Mutations in a minibinder designed against RsfS

The target was the bacterial ribosomal silencing factor RsfS, a protein that keeps the two ribosomal subunits from joining. The site spanned a face of its β-sheet, the adjoining loops and a helical stretch.

Target sequence: MKRSHGKQGETKKVKEISALEKALLCAQVAAAHKAEDPTIYQVDEIITYTDYVVICAGRSTRHVQGITGYIEEALVQRRVKPMGVEGLTEGHWVLLDFNDVIVHVFYQPMRAFYDLEGLWFEARQIEFPETGGAD

Starting binder, 69 residues: MAGERKLQIVRFFADYLLPLYKEFKEAGLKKQQKLVLERMIKFLESEKDVMPDAEEVIKEAEEELKKIN

Structure prediction before any mutation:
């Protein structure tokens, strides 16, 4: 069940970031930390469970754990805490649940094995600027 | 300890994969239903040694797949 995100109307000093802004931040942080092919799927017209799905991969289980940590840290700095973290101990398939954004960080071989992205064949992909890749 | 890993696996299945399947089924999205069931089976087969109930759930998922075909 998707949780309501909007009962805003009072925030003048600190802006509450949108679902799209969360998804963008997750993907950009993943890219900055060398995650492979971070991709954002807009799914809010297909399901009610969440609004965006972000998928990326790490080259090792430790890299997966590291990417996850950087994403969590970045979102916490925007006052967004995950509602759930699954799979982190093994680092094969980590799920970060930010409610209106779900992030999957795969160990590289598991991304192809599970092919979770195949579920989103009708979803729009959101393009984002890769700041870490401008070297 | 198998208990911690088992709990993590069960929560991932129950909290994320199964709800996604149910949403696709309620929406009548047959291709998506099939695709998520196939992924559920792959996940459960990869965790069979940690989740003893996996074989029964896999059988149920395989039966659901046949209904879609």
């Amino acid at each position: 069940m998707k949780r309501s995100h909007g009962k805003q109307g009072e925030t003048k000093k600190v802006k509450e970031i949108s679902a799209l802004e969360k998804a963008l931040l997750c993907a950009q942080v993943a890219a900055a930390h060398k995650a492979e092919d971070p991709t954002i799927y807009q799914v809010d017209e297909i399901i009610t469970y969440t609004d965006y799905v972000v998928i990326c991969a790490g080259r090792s289980t430790r890299h997966v754990q590291g990417i996850t940590g950087y994403i969590e840290e970045a979102l916490v700095q925007r006052r967004v805490k995950p509602m759930g973290v699954e799979g982190l101990t093994e680092g094969h398939w980590v799920l970060l649940d930010f409610n209106d954004v779900i992030v999957h960080v795969f160990y590289q071989p598991m991304r192809a094995f599970y092919d979770l992205e195949g579920l989103w064949f009708e979803a729009r992909q959101i393009e984002f600027p890769e700041t870490g890749g401008a070297d | 300890m198998a208990g911690e890993r088992k709990l993590q696996i069960v929560r991932f299945f129950a909290d994320y994969l199964l709800p996604l399947y149910k949403e696709f089924k309620e929406a009548g999205l047959k291709k998506q239903q099939k695709l998520v069931l196939e992924r559920m089976i792959k996940f459960l087969e990869s965790e069979k040694d940690v989740m003893p109930d996996a074989e029964e759930v896999i059988k149920e998922a395989e039966e659901e797949l046949k209904k879609i075909n």

Binder helix 1 lay along the target's E86, W93 and L95 and its I47–Y49 loop, while helix 2 followed target residues F113 to E122. All structures were modelled, and every statement about binding is a prediction drawn from those models rather than a measurement. Each variant was made from, and compared with, the best design so far, termed the template.

(1) K42I/F43K was predicted to bind far worse than the starting design. Binder K42 had hydrogen-bonded to the backbone of target F113, and binder F43 had rested against target W93 and Y114. The variant could not be placed reliably on the target. Losing a hydrogen-bond donor and putting a charge against aromatic rings were both plausible causes.

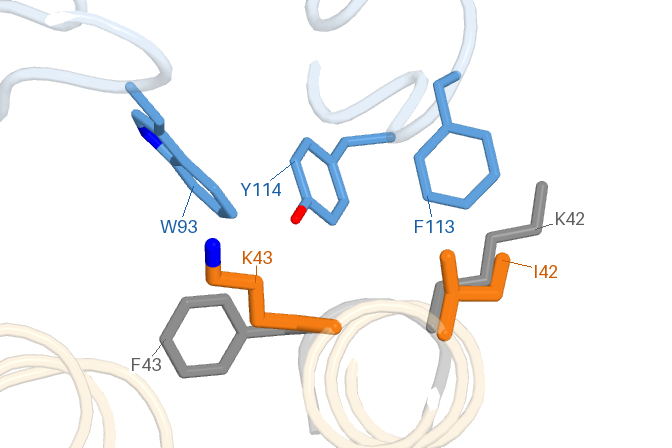
F43K and K42I, laid onto the earlier pose, near target W93, F113 and Y114, with old side chains gray, new ones orange and target residues blue. Only one of the repeated predictions is pictured each time, with dashes for its possible hydrogen bonds; the description keeps to bonds found in a majority of the models.

(2) R5H/E23T was less likely to bind, by the model. Binder R5 had touched target E90, while binder E23 had lain along target I47–Y49, hydrogen-bonding to the T48 side chain and the backbone of T48 and Y49. No dependable binding mode emerged. Threonine was probably too short to replace glutamate at this loop, although R5H may have contributed.

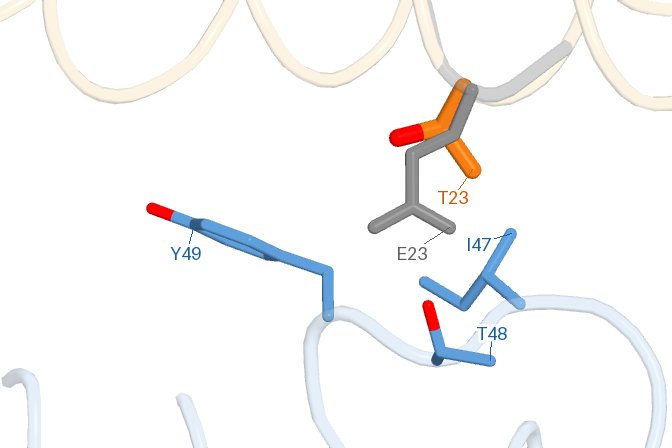
E23T beside target I47, T48 and Y49.

(3) F13I/R39K was predicted to bind far better and became the template. Binder position 13 made no persistent target contact with either side chain. Binder R39 had formed a salt bridge and a backbone hydrogen bond with target D115 and touched L119. K39 hydrogen-bonded to the backbone of both Y114 and D115 and added contact with L116. The gain could have come from this fit, from an indirect effect of I13 on the binder's helices, or from both.

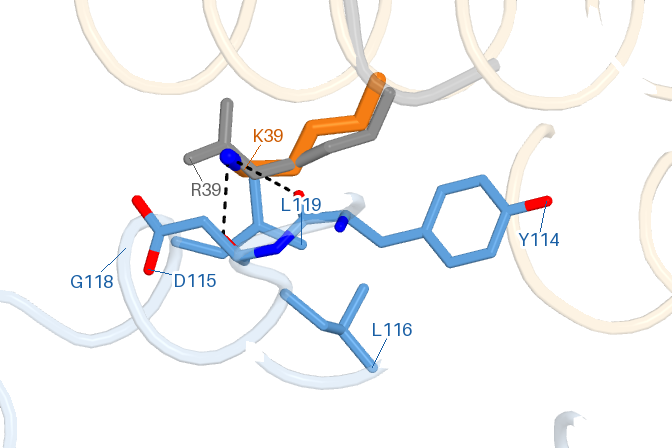
R39K among target Y114, D115, L116, G118 and L119.

(4) With E23K/F43N, binding was predicted to be much worse, and the complex was left without a reliable arrangement. Lysine could not accept the hydrogen bonds that binder E23 had received from the target's T48–Y49 loop. Asparagine offered little of the nonpolar surface that binder F43 had presented to target W93 and Y114. Either loss could have been responsible.

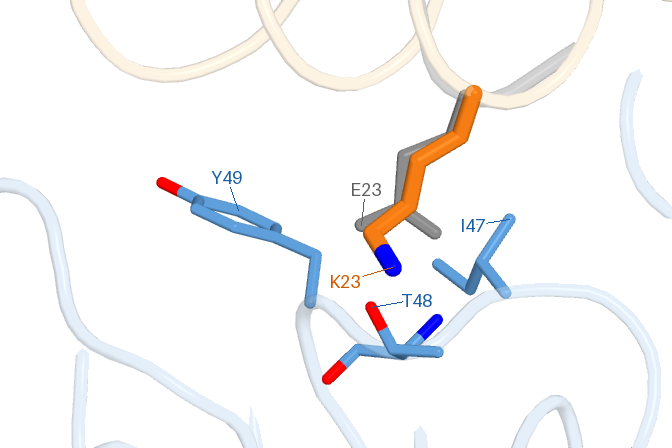
E23K, laid onto the earlier pose, near target I47, T48 and Y49.

(5) I9S alone was predicted to be strongly deleterious. Binder I9 had no lasting target contact, and S9 only grazed target Y114, yet the binder shifted. Its R11 gained contact with target W93 and its F12 with Y114, while F12 left E86 and the backbone hydrogen bond between binder D15 and target Y49 disappeared. In this template, isoleucine may have helped position helix 1 indirectly.

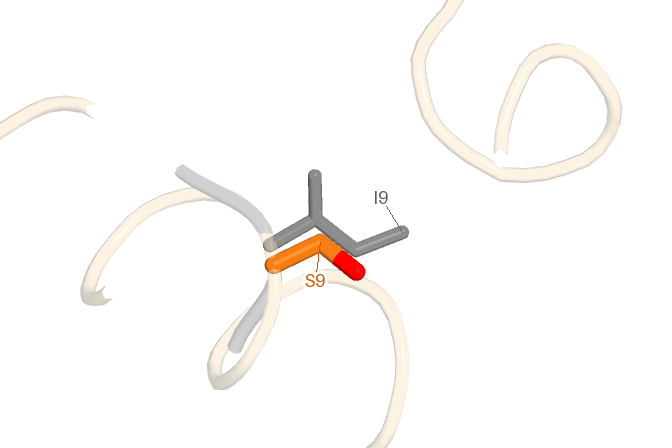
I9S, with the old binder laid onto the new pose and no target residue close enough to be drawn.

(6) K39G made the binder less likely to bind, by the model. Binder K39 had hydrogen-bonded to the target backbone and lain against D115, L116 and L119, whereas G39 merely brushed Y114. New contacts elsewhere, including binder L17 with target W93, evidently did not compensate. Removing the side chain probably left this patch uncovered, and glycine may also have weakened helix 2.

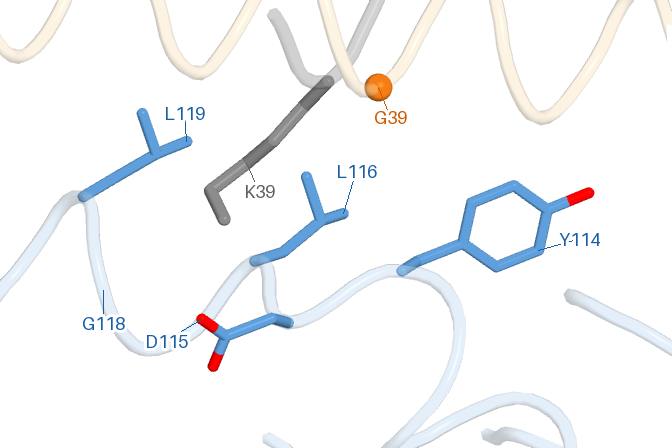
K39G near target Y114, D115, L116, G118 and L119.

(7) L29P/K39L was predicted to be about neutral and was not kept. Binder position 29, in a loop, stayed at the margin, exchanging a faint contact with target I46 for one with E122. Binder L39 lost the lysine's hydrogen bonds but still covered target L116 and L119, and binder Q8 gained a hydrogen bond to the backbone of target W93. Set beside the glycine result, this suggested that nonpolar bulk supplied part of the value of position 39.

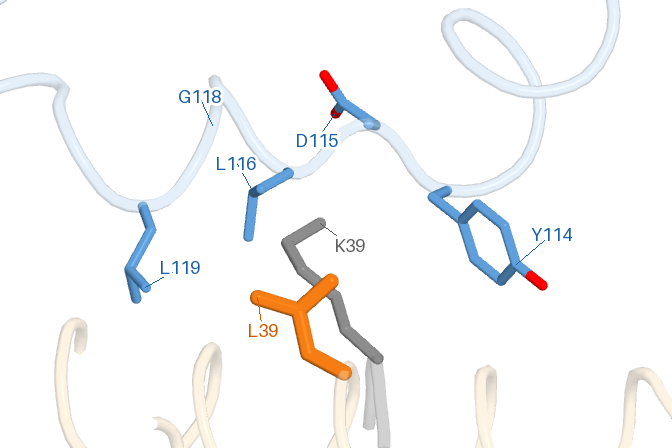
K39L near target Y114, D115, L116, G118 and L119.

(8) The model rated F12Y/Y16F/L35A far less likely to bind. Binder Y16 had touched target Y49, L95 and I102 and hydrogen-bonded to D97, but F16, lacking the hydroxyl, met only L116 in a shifted pose. Binder Y12 kept target W93 but left E86 and L95 for Y114 and L116, hydrogen-bonding to the Y114 backbone. Binder A35 retained little of the leucine's contact with target F121. Both helices thus lost contacts, and no single mutation could be blamed.

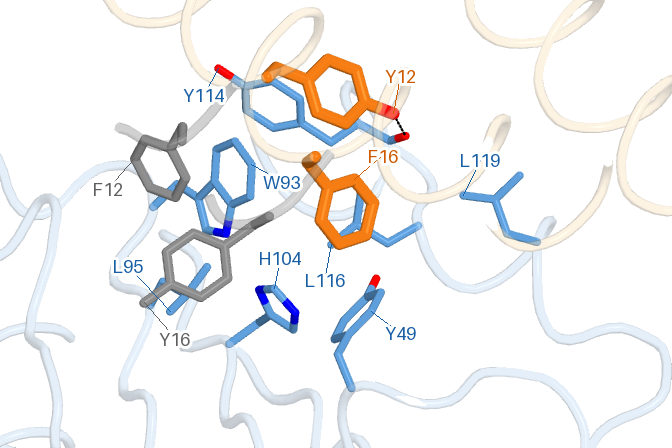
Y16F and F12Y near target Y49, W93, L95, H104, Y114, L116 and L119.

(9) F24L/Q32F/K39H was predicted to bind much worse. Binder L24 kept the phenylalanine's contact with target I47 but lost W120. Binder F32 met target I46, giving up the glutamine's contact with F121 and hydrogen bond to E122. Binder H39 still hydrogen-bonded to the backbone of target D115, though not Y114. The binder moved, possibly because its hold around target W120 and F121 had loosened.

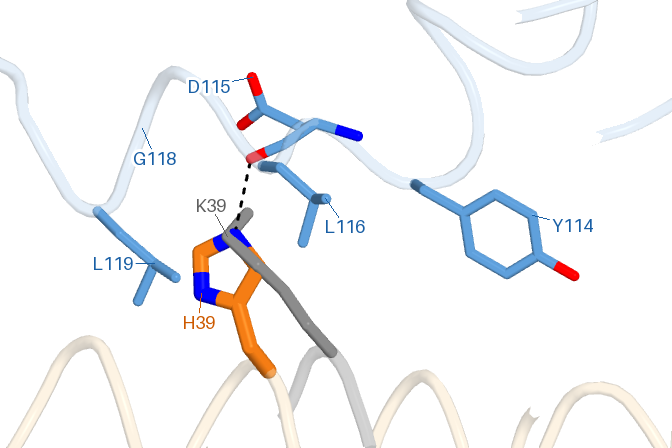
K39H near target Y114, D115, L116, G118 and L119.

(10) For R11H/P19W/F24S, the predicted effect was highly deleterious, and the model found no trustworthy placement. Binder R11 had formed a salt bridge with target E86, P19 had touched target Y49, and F24 had covered target I47 and W120. A largely uncharged histidine, a bulky tryptophan and a small polar serine could each have disturbed the respective contact.

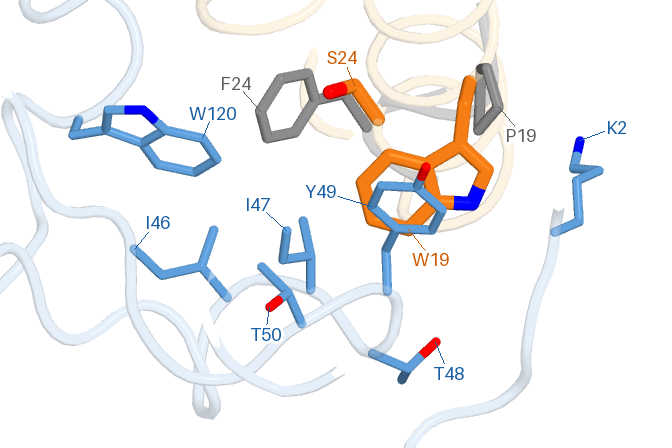
F24S and P19W, laid onto the earlier pose, near target I46, I47, T48, Y49 and W120.

(11) F24Y was predicted to bind worse. Binder F24 had sat against target I47 and W120, whereas Y24 touched I46 instead, and contacts also rearranged further along helix 1. Since only a hydroxyl had been added, this hydrophobic patch appeared to suit an unsubstituted phenyl ring better.

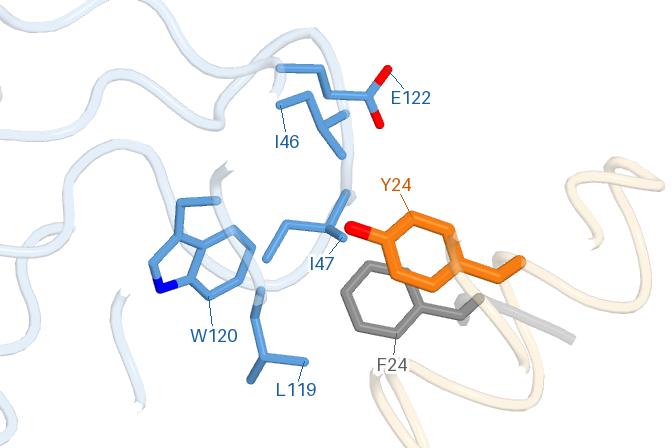
F24Y near target I46, I47, L119, W120 and E122.

(12) E23K/K31E/K39R was far less likely to bind, by the model, and its position on the target was uncertain. The charge reversals affected binder E23, hydrogen-bonded to the target's T48–Y49 loop, and binder K31, which had touched target F121. Arginine at binder position 39 had already been accommodated beside target D115 in the starting design. E23K, shared with variant 4, was a likely cause but was never tested alone.

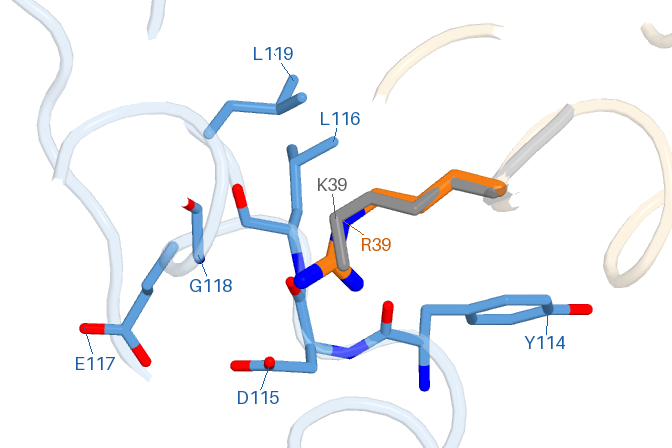
K39R, laid onto the earlier pose, near target Y114, D115, L116, G118 and L119.

(13) P19N was predicted to be beneficial and was carried forward. Binder N19 touched target Y49 as the proline had, but helix 1 settled differently. Binder K6 replaced R5 at target E90, I9 reached target G87, and I13 took over from F12 at target W93, while binder R11 lost contact with target E86. Proline lacks the backbone NH needed for regular helical hydrogen bonding, so its removal may have let the helix fit the sheet better.

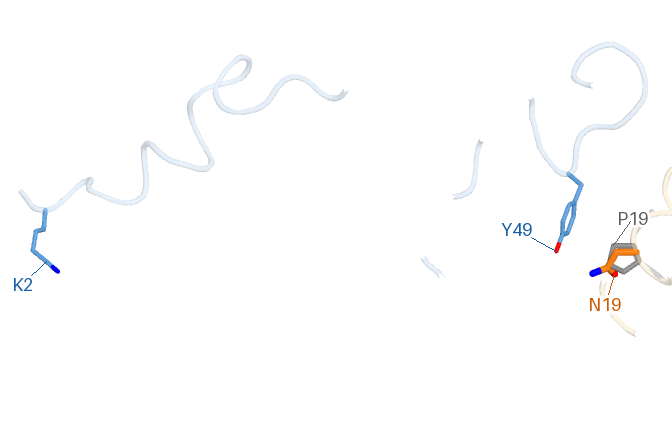
P19N beside target K2 and Y49.

(14) Q32N/E47F was predicted to bind worse than the new template. Binder N32 stayed against target F121 but exchanged the glutamine's hydrogen bond to E122 for one to the L119 backbone. Binder E47 had made no regular target contact, and F47 only skimmed target Y114. The contacts did not clearly explain the decline, though a poorly buried phenylalanine may have been a liability.

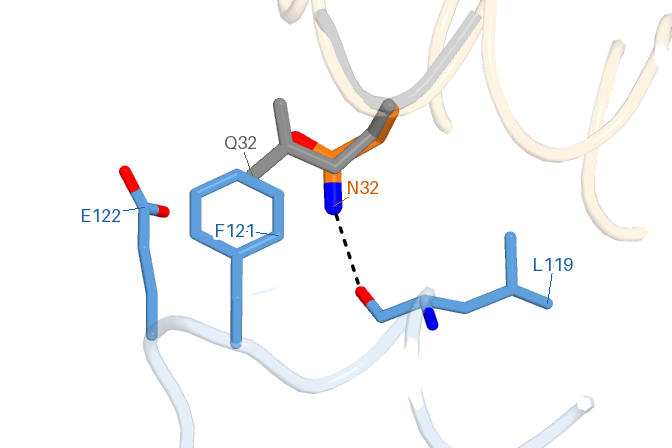
Q32N near target L119, F121 and E122.

(15) I9S/Q32N/K39R was more likely to bind, by the model, and became the template. Binder I9 had simply touched target G87, whereas S9 hydrogen-bonded to its backbone and to E86. Binder N32 again bonded to the backbone of target L119 in place of E122. Binder R39 kept the lysine's salt bridge and backbone hydrogen bond with target D115 but lost Y114 and L116. The contrast with variant 5 suggested that serine became useful once P19N had brought position 9 near polar partners, although the three mutations were not separated here.

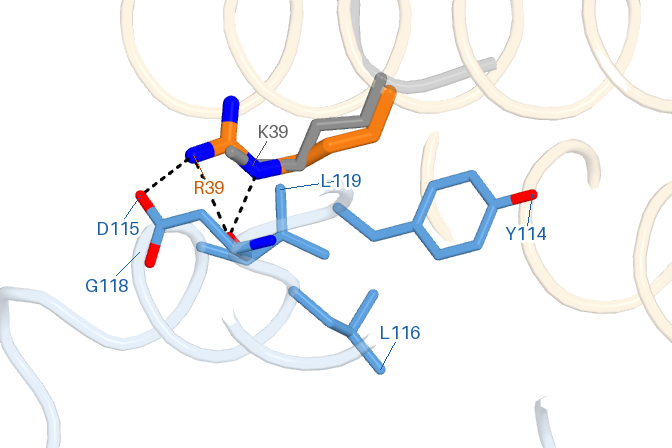
K39R among target Y114, D115, L116, G118 and L119.

(16) The prediction for I13F/F24Y/N32E was worse binding. Binder F13 extended the isoleucine's contact with target W93 to E86 and L95. Binder Y24 kept target I47 but met W120 through a hydrogen bond instead of nonpolar contact. Binder E32 lost the bond to the target L119 backbone and placed a negative charge near E122. Hydrogen bonds from binder S9 and E23 to the backbone of target G87 and Y49 also disappeared. Charge repulsion and the tyrosine, unfavorable alone in variant 11, were plausible contributors.

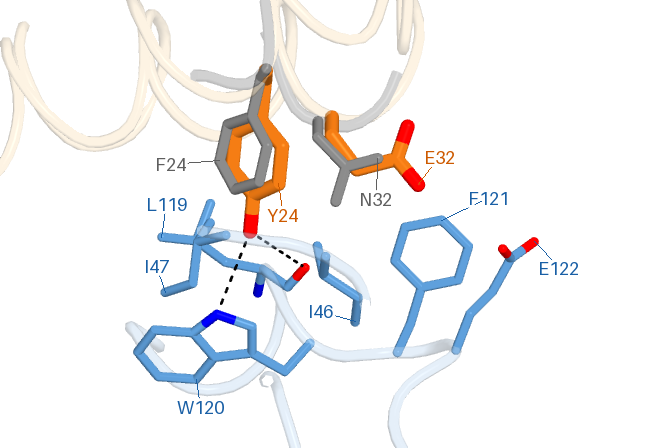
F24Y and N32E near target I46, I47, L119, W120, F121 and E122.

The best design overall was variant 15, which differed from the start by I9S/F13I/P19N/Q32N, with position 39 restored to arginine. It was predicted to bind far better than the starting design, and its interface was modelled with confidence.

Final binder: MAGERKLQSVRFIADYLLNLYKEFKEAGLKKNQKLVLERMIKFLESEKDVMPDAEEVIKEAEEELKKIN

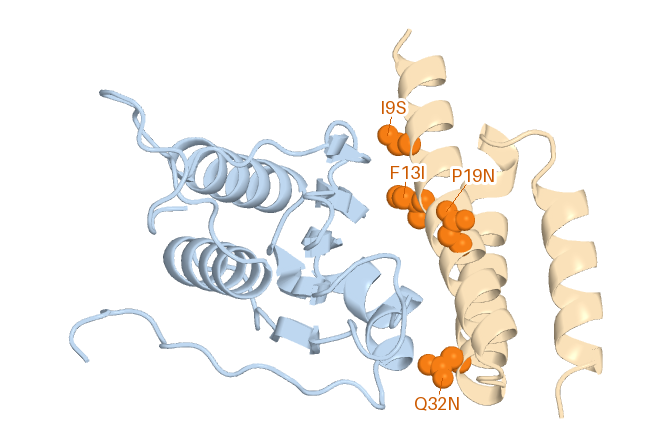
The final complex, with the target pale blue, the binder pale orange and side chains that differ from the start shown as orange spheres.

Taken together, the predictions favored a hydrophobic center bordered by hydrogen bonds to the target backbone. Binder F12, I13, Y16, L17 and F43 covered the sheet around target W93 and L95, with Y16 hydrogen-bonding to H104. Binder L20 and F24 met target W120, while V36 and L35 met target L119 and F121. At the edges, the favored design had glutamate at binder position 23 for the target's T48–Y49 loop and an amide at 32 beside target F121. Position 39 suited a long side chain reaching target L119, with lysine or arginine also able to pair with D115. Asparagine was preferred to proline at binder position 19, and serine at 9 was favored only in a design where it reached target E86 and G87.

The predictions argued against glycine at binder position 39 and tyrosine at 24. Less directly, because the mutations came in combination, they also disfavored replacing binder E23, putting polar residues at 43, shrinking F24 or L35, removing the Y16 hydroxyl and placing an acidic side chain next to target E122.